Tuning a minibinder against a bacterial peptidoglycan-binding protein

The target is a bacterial peptidoglycan-binding protein.

Target sequence: MDWRVAKALLTLKDQVNARAPRRSKASDGTIGDAAHASRSSDHNPWISDGRQGVVTAMDITHDPNGGCDANALAEAIRASKDKRVKYIIWNRRIASSAPKDGQPAWAWRPYSGRNPHNHHVHISVGTEKADYDSTAPWAI

Starting binder sequence: MTKKELREKFKYVAKNAPLLFKYLLKYGEENPEANKAFVIFYQAYEQNGEYNVDELSEEEIEAIEKLYELVEKIKAAQ

In silico complex, binder last:
């Protein structure tokens, strides 16, 4: 199966790279590789779109010295309430675009997954093409 | 289906997610609806602590049911 990253996430990455062209990418993740393929992950190309698998998640490295502060990035995306987003995981917290666990939409709540996401921010987008392939600018 | 039954299916699918993942690595290209269901499930699993089903969408419920049936089929073939 041929694969690609969702266009919404490529748009986000391009915007971050333009703002922080010298940022570290050491903890970036967008591709279903052998490490991701051995675990359940929305980083794998699981959505079929024609003959391509589409990856609907992206990790962006936290590198404040390089101009990419993932805490600020996570908060900007959360505050924008961008409809393409399903959830954001950052530094032991998760925010969802819908109400979850008795918390309103977009509220930060505890995240207890094995990876605390303190070296990168994780962004997952919706599974419909209108969401994952929208190239609208992100308000970051 | 009752919320209790849905929560038990959610737990069951989550427990068997490694089995589903291995299956879909081999057969996912031939099963695009199962692939999509798996992503929908995984996003619900990441977002819902303690297998909370109170706020699952119709689409999330359908994904869980589809994957429950798929796990049953995989186990029966082994």
């Amino acid at each position: 199966m041929d694969w690609r990253v969702a266009k919404a996430l490529l748009t986000l990455k391009d915007q971050v790279n333009a703002r922080a062209p010298r940022r570290s990418k050491a903890s970036d993740g967008t591709i279903g590789d052998a490490a991701h393929a051995s675990r359940s992950s929305d980083h794998n190309p699981w959505i079929s779109d024609g003959r391509q698998g589409v990856v609907t998640a992206m990790d962006i490295t936290h590198d404040p010295n390089g101009g990419c502060d993932a805490n600020a990035l996570a908060e900007a995306i959360r505050a924008s309430k961008d409809k393409r987003v399903k959830y954001i995981i950052w530094n032991r917290r998760i925010a969802s675009s819908a109400p979850k666990d008795g918390q309103p939409a977009w509220a930060w709540r505890p995240y207890s997954g094995r990876n605390p996401h303190n070296h990168h921010v994780h962004i997952s987008v919706g599974t419909e093409k209108a969401d994952y392939d929208s190239t609208a600018p992100w308000a970051i | 289906m009752t919320k209790k039954e849905l929560r038990e299916k959610f737990k069951y699918v989550a427990k068997n997610a490694p089995l589903l993942f291995k299956y879909l690595l081999k057969y996912g290209e031939e099963n695009p609806e199962a692939n999509k269901a798996f992503v929908i499930f995984y996003q619900a699993y990441e977002q819902n602590g303690e297998y909370n089903v109170d706020e699952l969408s119709e689409e999330e419920i359908e994904a869980i049911e589809k994957l429950y049936e798929l796990v049953e089929k995989i186990k029966a073939a082994q």

All structures and binding effects here are computed rather than measured, and they could be mistaken.

Problem: How does Gln43Leu rate as a change to the starting binder?

Solution: Very harmful, the prediction says. Gln43, in the binder's helix 2, rests against the target's Lys86 and Tyr87 and hydrogen bonds to the backbone of its Val125. With leucine, the binder cannot be placed reliably on the target. Leucine is similar in size but has no amide, so the missing hydrogen bond is a likely cause.

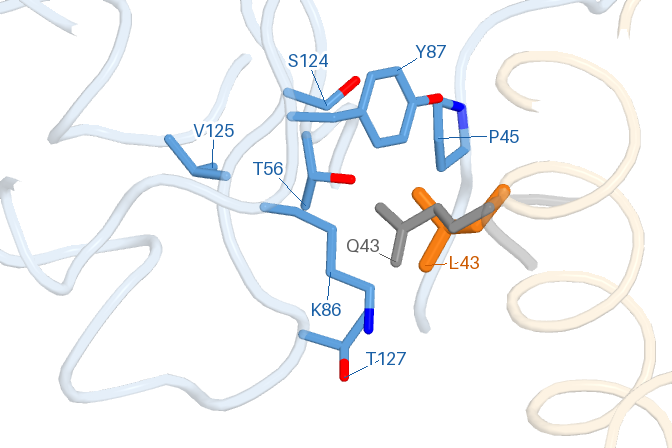
Gln43Leu, with the old side chain in gray, the new one in orange, and target residues including Lys86, Tyr87 and Val125 in blue. Throughout, dashed lines are the polar contacts of just the one model drawn; the text goes by what most predictions agree on, which may be fewer bonds.

Problem: Does Glu60Trp leave the binder's affinity intact?

Solution: No, predicted affinity drops sharply. Glu60, in binder helix 3, forms a salt bridge with the target's Lys100, and the tryptophan variant has no dependable bound structure. Trading a negative charge for a bulky neutral ring probably removes an attraction that helps position the binder.

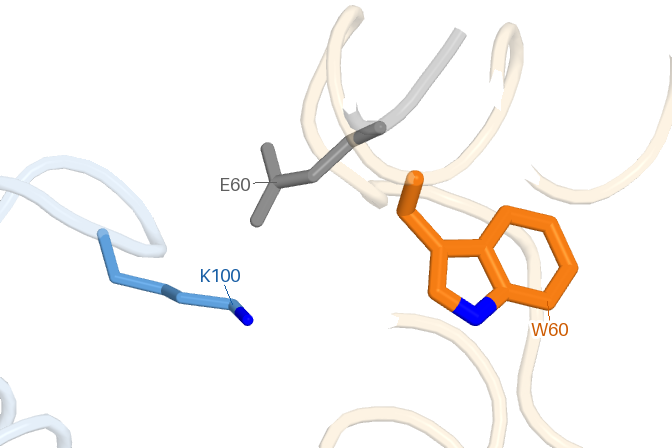
Glu60Trp beside the target's Lys100.

Problem: Following Asn35Pro, how does the binder compare with the running best, still the starting design?

Solution: It is predicted to bind better, and Pro35 is carried forward. Both asparagine and proline at this helix 2 position lie against the target's Trp46, so the contacts alone do not explain the gain. Proline's compact, nonpolar ring may suit the tryptophan better, or its restricted backbone may steady the local shape.

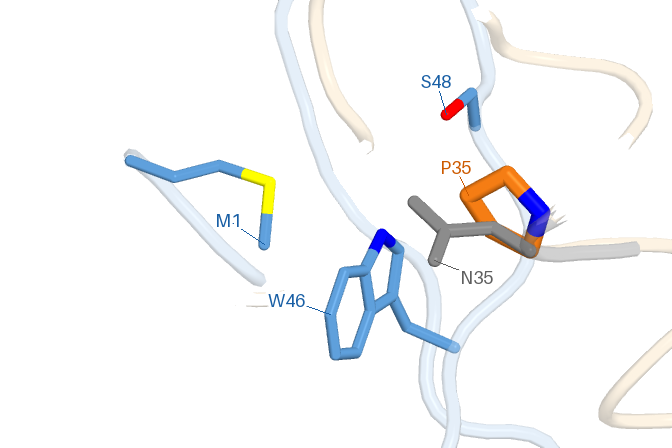
Asn35Pro with the target's Met1, Trp46 and Ser48.

Problem: Is binding lower or higher after Gly49Ser?

Solution: Much higher, by prediction. Gly49, in a binder loop, only grazes the target's Asp101, whereas serine hydrogen bonds to that residue through both its backbone and its side chain. A hydroxyl is a good partner for a carboxylate, and replacing glycine may also make the loop less floppy. The running best now carries Asn35Pro and Gly49Ser.

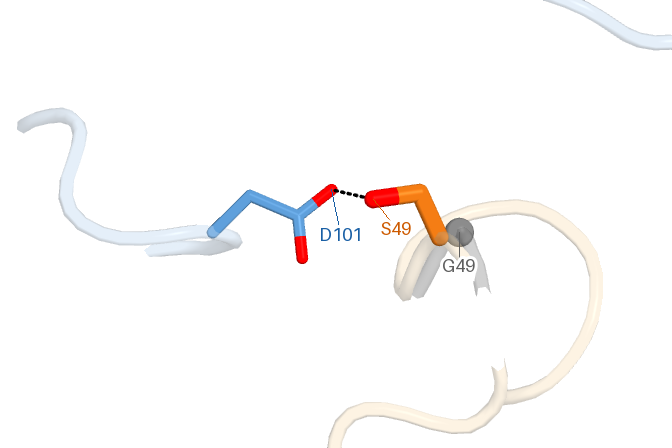
Gly49Ser next to the target's Asp101.

Problem: Where does the Leu24Glu variant land relative to the running best?

Solution: Far below it in predicted binding. Leu24, in binder helix 1, leans on the target's Trp46, while glutamate finds no lasting partner. The binder's Phe21 also loses the target's His43, and its Glu29 loses the target's Met1. A carboxylate prefers water and is probably a poor substitute for leucine beside an aromatic ring.

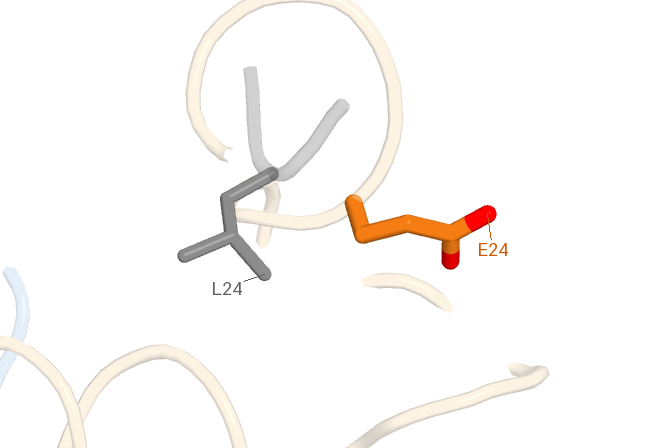
Leu24Glu, with the old binder laid onto the new pose.

Problem: How does Pro35Tyr rate as a change to binding?

Solution: It is expected to be very harmful. Tyrosine keeps helix 2 in contact with the target's Trp46 and also reaches its Met1, but the binder's Phe21 comes away from the target's His43 and Asn44. The larger ring may nudge the binder out of position, which would make the added contact a poor trade.

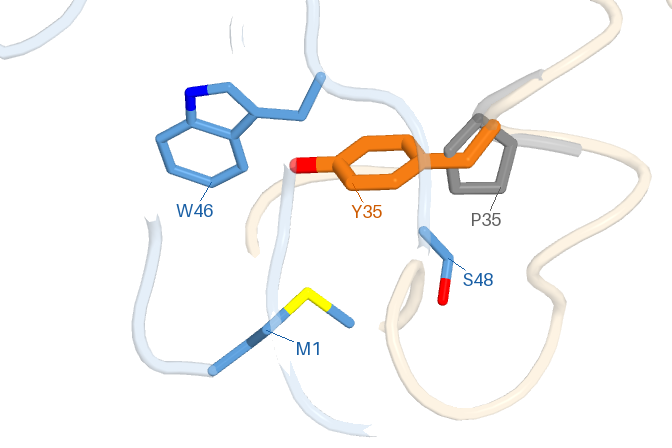
Pro35Tyr with the target's Met1, Trp46 and Ser48.

Problem: Does Lys36His preserve the binder's affinity?

Solution: No, computed affinity falls steeply. Lys36, in binder helix 2, makes a salt bridge with the target's Glu128. Histidine, shorter and mostly uncharged, merely brushes the target's Trp46, Ile47 and Thr127. The hydrogen bond from binder Glu46 to target Tyr111 goes too, as does the one from Ser49's backbone to target Asp101, suggesting that the charge pair helps align more distant parts of the interface.

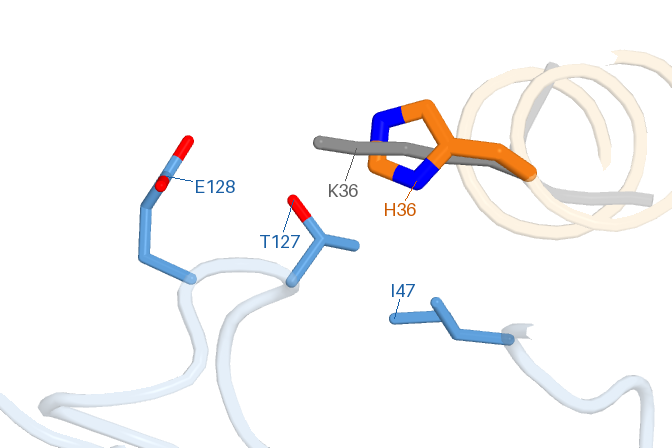
Lys36His near the target's Ile47, Thr127 and Glu128.

Problem: Following Leu24Val, how does the binder compare with the running best?

Solution: Its modelled binding is much worse. Valine still touches the target's Trp46 from helix 1, but the binder's Phe21 leaves the target's His43 and Asn44 and meets Ser38 instead. Being nonpolar is apparently not enough here. Valine is shorter than leucine and less comfortable in a helix, and either difference could alter how helix 1 sits.

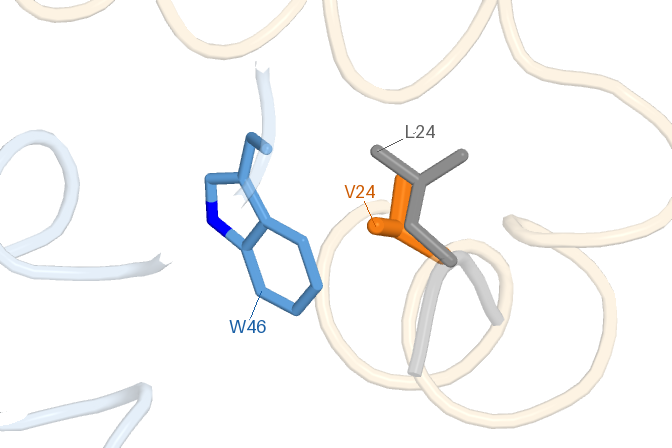
Leu24Val beside the target's Trp46.

Problem: Is binding lower or higher after Gln47Phe?

Solution: Far lower, according to the prediction. Gln47, in binder helix 2, sits against the target's Tyr87 and Lys100, hydrogen bonds to its Ser96, and makes a backbone hydrogen bond to its Arg109. The phenylalanine variant yields no trustworthy complex. The rigid ring cannot bond to Ser96 and may be too wide for the space.

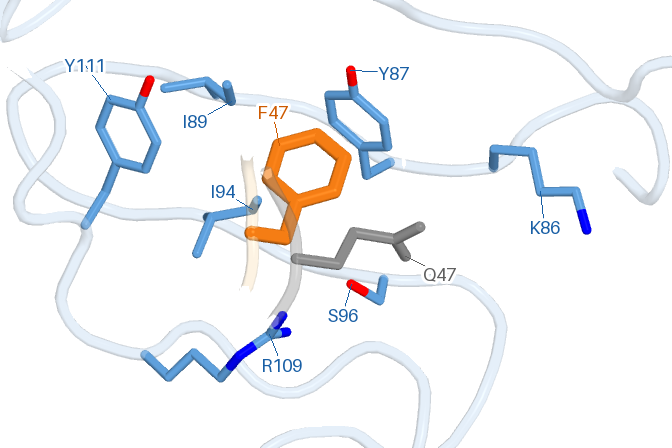
Gln47Phe laid onto the earlier design's pose, among target residues including Tyr87, Ser96 and Arg109.

Problem: Where does the Phe38Tyr variant land relative to the running best?

Solution: Below it in computed binding. Phe38, in binder helix 2, rests on the target's Pro45, while tyrosine instead touches the target's Trp46 and hydrogen bonds to its Ser40. Other contacts shift both ways: binder Tyr42 gains target Ser41 and Asp42, but binder Val39 and Ile40 lose target Pro45 and Thr127, respectively. Accommodating the hydroxyl seems to cost more than its bond returns.

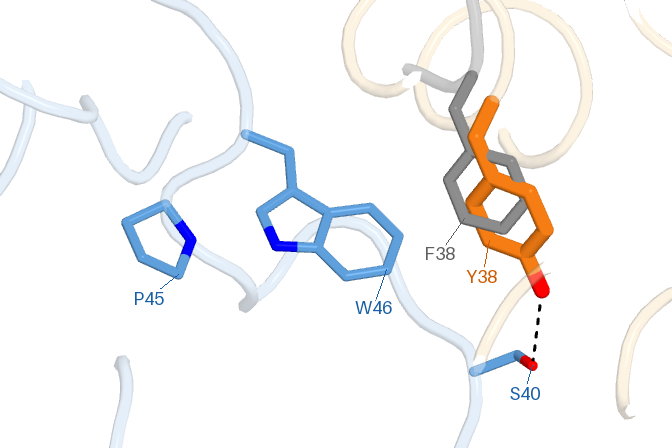
Phe38Tyr with the target's Ser40, Pro45 and Trp46.

Problem: How does Glu46Arg rate as a modification to the binder?

Solution: Severely harmful to predicted binding. Glu46, in binder helix 2, lies along the target's Tyr87 and hydrogen bonds to its Tyr111. With arginine, no convincing bound arrangement emerges. The mutation reverses the charge, lengthens the side chain and swaps a hydrogen bond acceptor for a donor, and any of these could be responsible.

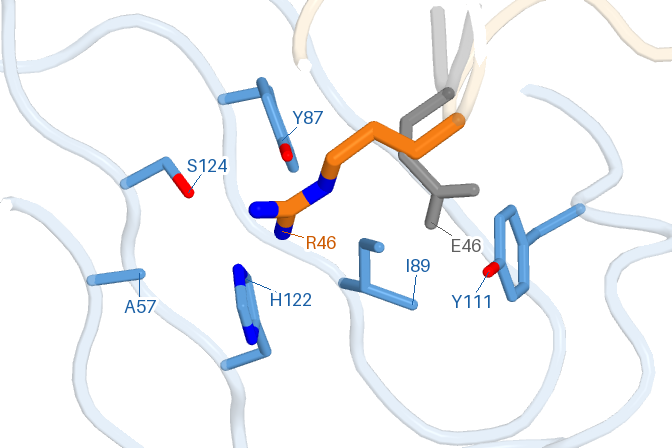
Glu46Arg laid onto the earlier design's pose, with target residues including Tyr87, Tyr111 and His122.

Problem: Does Pro35Phe leave affinity intact?

Solution: No, a large drop is predicted. Like tyrosine at this helix 2 position, phenylalanine touches the target's Met1 and Trp46. Meanwhile binder Leu24 loses Trp46, and binder Phe21 loses the target's Asn44. Since both aromatic residues fare badly, the likely trouble is their bulk or the loss of proline's rigidity, rather than tyrosine's hydroxyl.

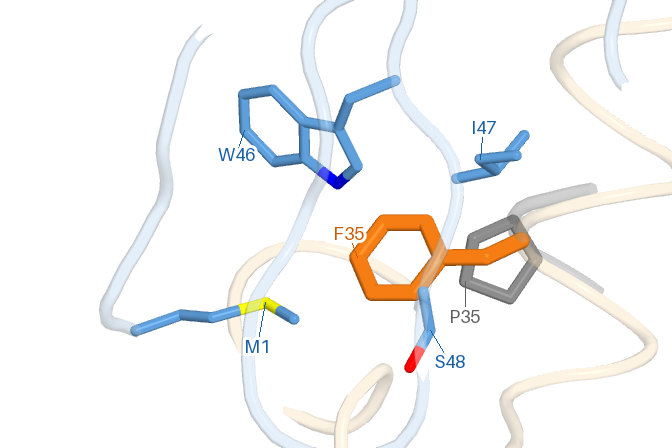
Pro35Phe with the target's Met1, Trp46, Ile47 and Ser48.

Problem: Following Val39Ile, how does the binder compare with the running best?

Solution: It is expected to bind far worse. Val39, in binder helix 2, nestles among the target's Pro45, Trp46, Ile47 and Thr127. Isoleucine keeps the last three and exchanges Pro45 for Asp42, while the binder's neighboring Ile40 loses Thr127. The site may be so snug that one extra carbon displaces the helix.

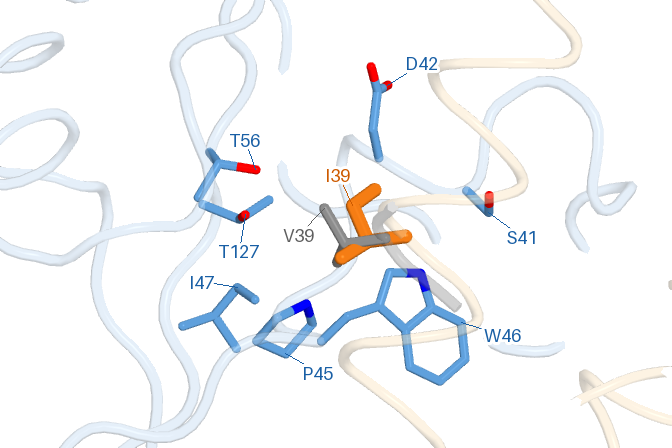
Val39Ile among target residues including Asp42, Pro45, Trp46, Ile47 and Thr127.

Problem: Is binding lower or higher after Asn48Asp?

Solution: Lower, as modelled. Asn48, in a binder loop, makes only glancing contact with the target's Lys100 and Asp101. Aspartate has nearly the same shape but puts a negative charge near Asp101, and the binder's Ser49 and Asn52 lose their hydrogen bonds to that residue. Repulsion between the carboxylates plausibly pushes the two loops apart.

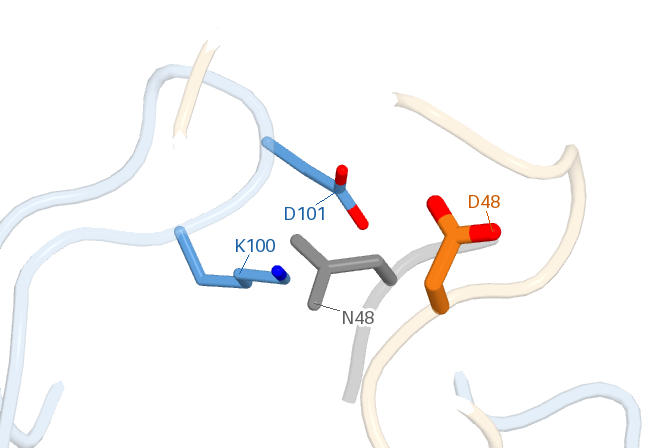
Asn48Asp near the target's Lys100 and Asp101.

Problem: Where does the Gln47Tyr variant land relative to the running best?

Solution: Far beneath it in predicted binding. Glutamine fits between helix 2 and the target's Tyr87, Ser96 and Lys100, but with tyrosine the binder's placement becomes uncertain. The ring's hydroxyl could in principle form a hydrogen bond, yet the result echoes phenylalanine, pointing to a problem of size or shape.

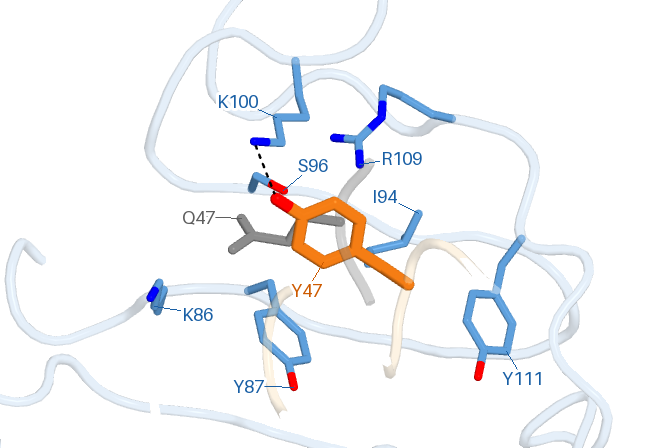
Gln47Tyr with target residues including Tyr87, Ser96, Lys100 and Arg109.

Problem: How does Gln47Thr rate as a change to binding?

Solution: Harmful in the prediction, though less so than the aromatic mutations here. Threonine retains helix 2's contacts with the target's Tyr87 and Lys100, along with the backbone hydrogen bond to its Arg109. The bond to the target's Ser96 is gone, probably because threonine is small enough to fit but too short to reach.

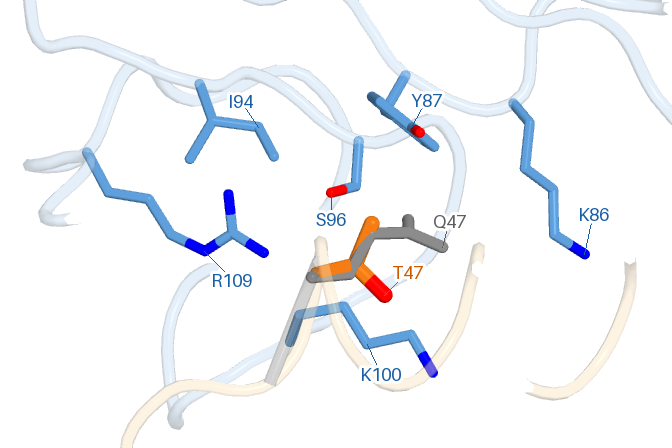
Gln47Thr with target residues including Tyr87, Ser96, Lys100 and Arg109.

Problem: Does Phe21Ala leave the binder's affinity intact?

Solution: No, predicted affinity is much lower. Phe21, in binder helix 1, spans the target's His43, Asn44 and Trp46, of which alanine reaches only Trp46. The binder's Phe38 and Val39 also slip off the target's Pro45. The ring probably both covers this target loop and helps keep helix 2 seated.

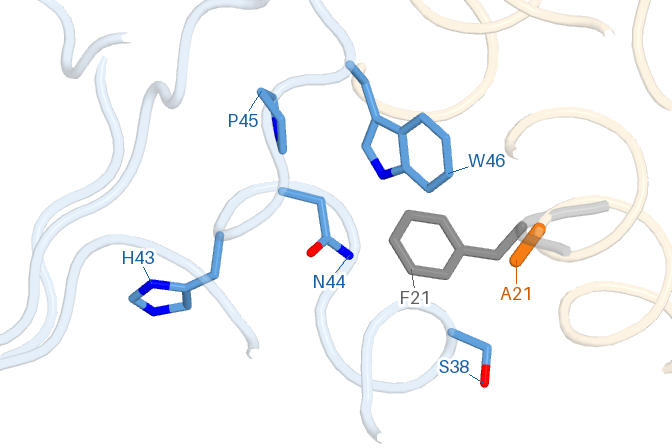
Phe21Ala with target residues including His43, Asn44, Pro45 and Trp46.

The best design overall carries Asn35Pro and Gly49Ser. Its interface is modelled with confidence, and it is predicted to bind far better than the starting design.

Final binder sequence: MTKKELREKFKYVAKNAPLLFKYLLKYGEENPEAPKAFVIFYQAYEQNSEYNVDELSEEEIEAIEKLYELVEKIKAAQ

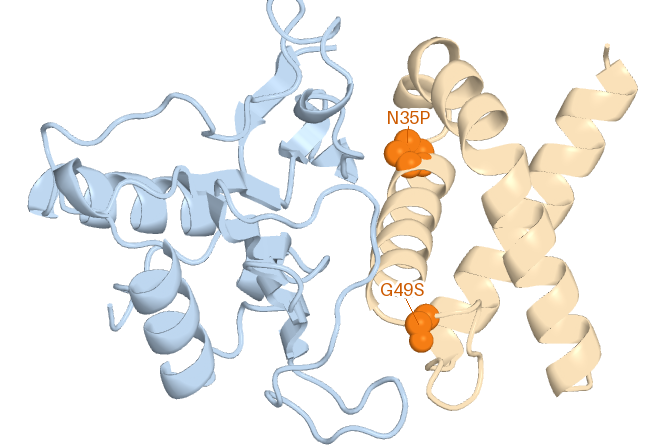
The whole final complex, with the target in pale blue, the binder in pale orange, and the side chains from Asn35Pro and Gly49Ser as orange spheres.

The predictions favor a closely fitted nonpolar surface around the target's Pro45 and Trp46. On the binder, that means phenylalanine at 21 and 38, leucine at 24, a compact proline at 35 and valine at 39. Size appears to matter in both directions: avoid smaller side chains at 21 and 24, aromatic rings at 35 and extra bulk at 39, as well as a negative charge at 24 or an added hydroxyl at 38.

Elsewhere, they favor polar side chains matched to specific partners. The binder's Gln43, Glu46 and Gln47 hydrogen bond to the target's Val125 backbone, Tyr111 and Ser96, respectively. Its Lys36 and Glu60 offer opposite charges to the target's Glu128 and Lys100, and its Ser49 gives the target's Asp101 a small hydrogen bond donor. Keep those pairings, and avoid leucine at 43, arginine at 46, an aromatic or shortened side chain at 47, and a negative charge at 48.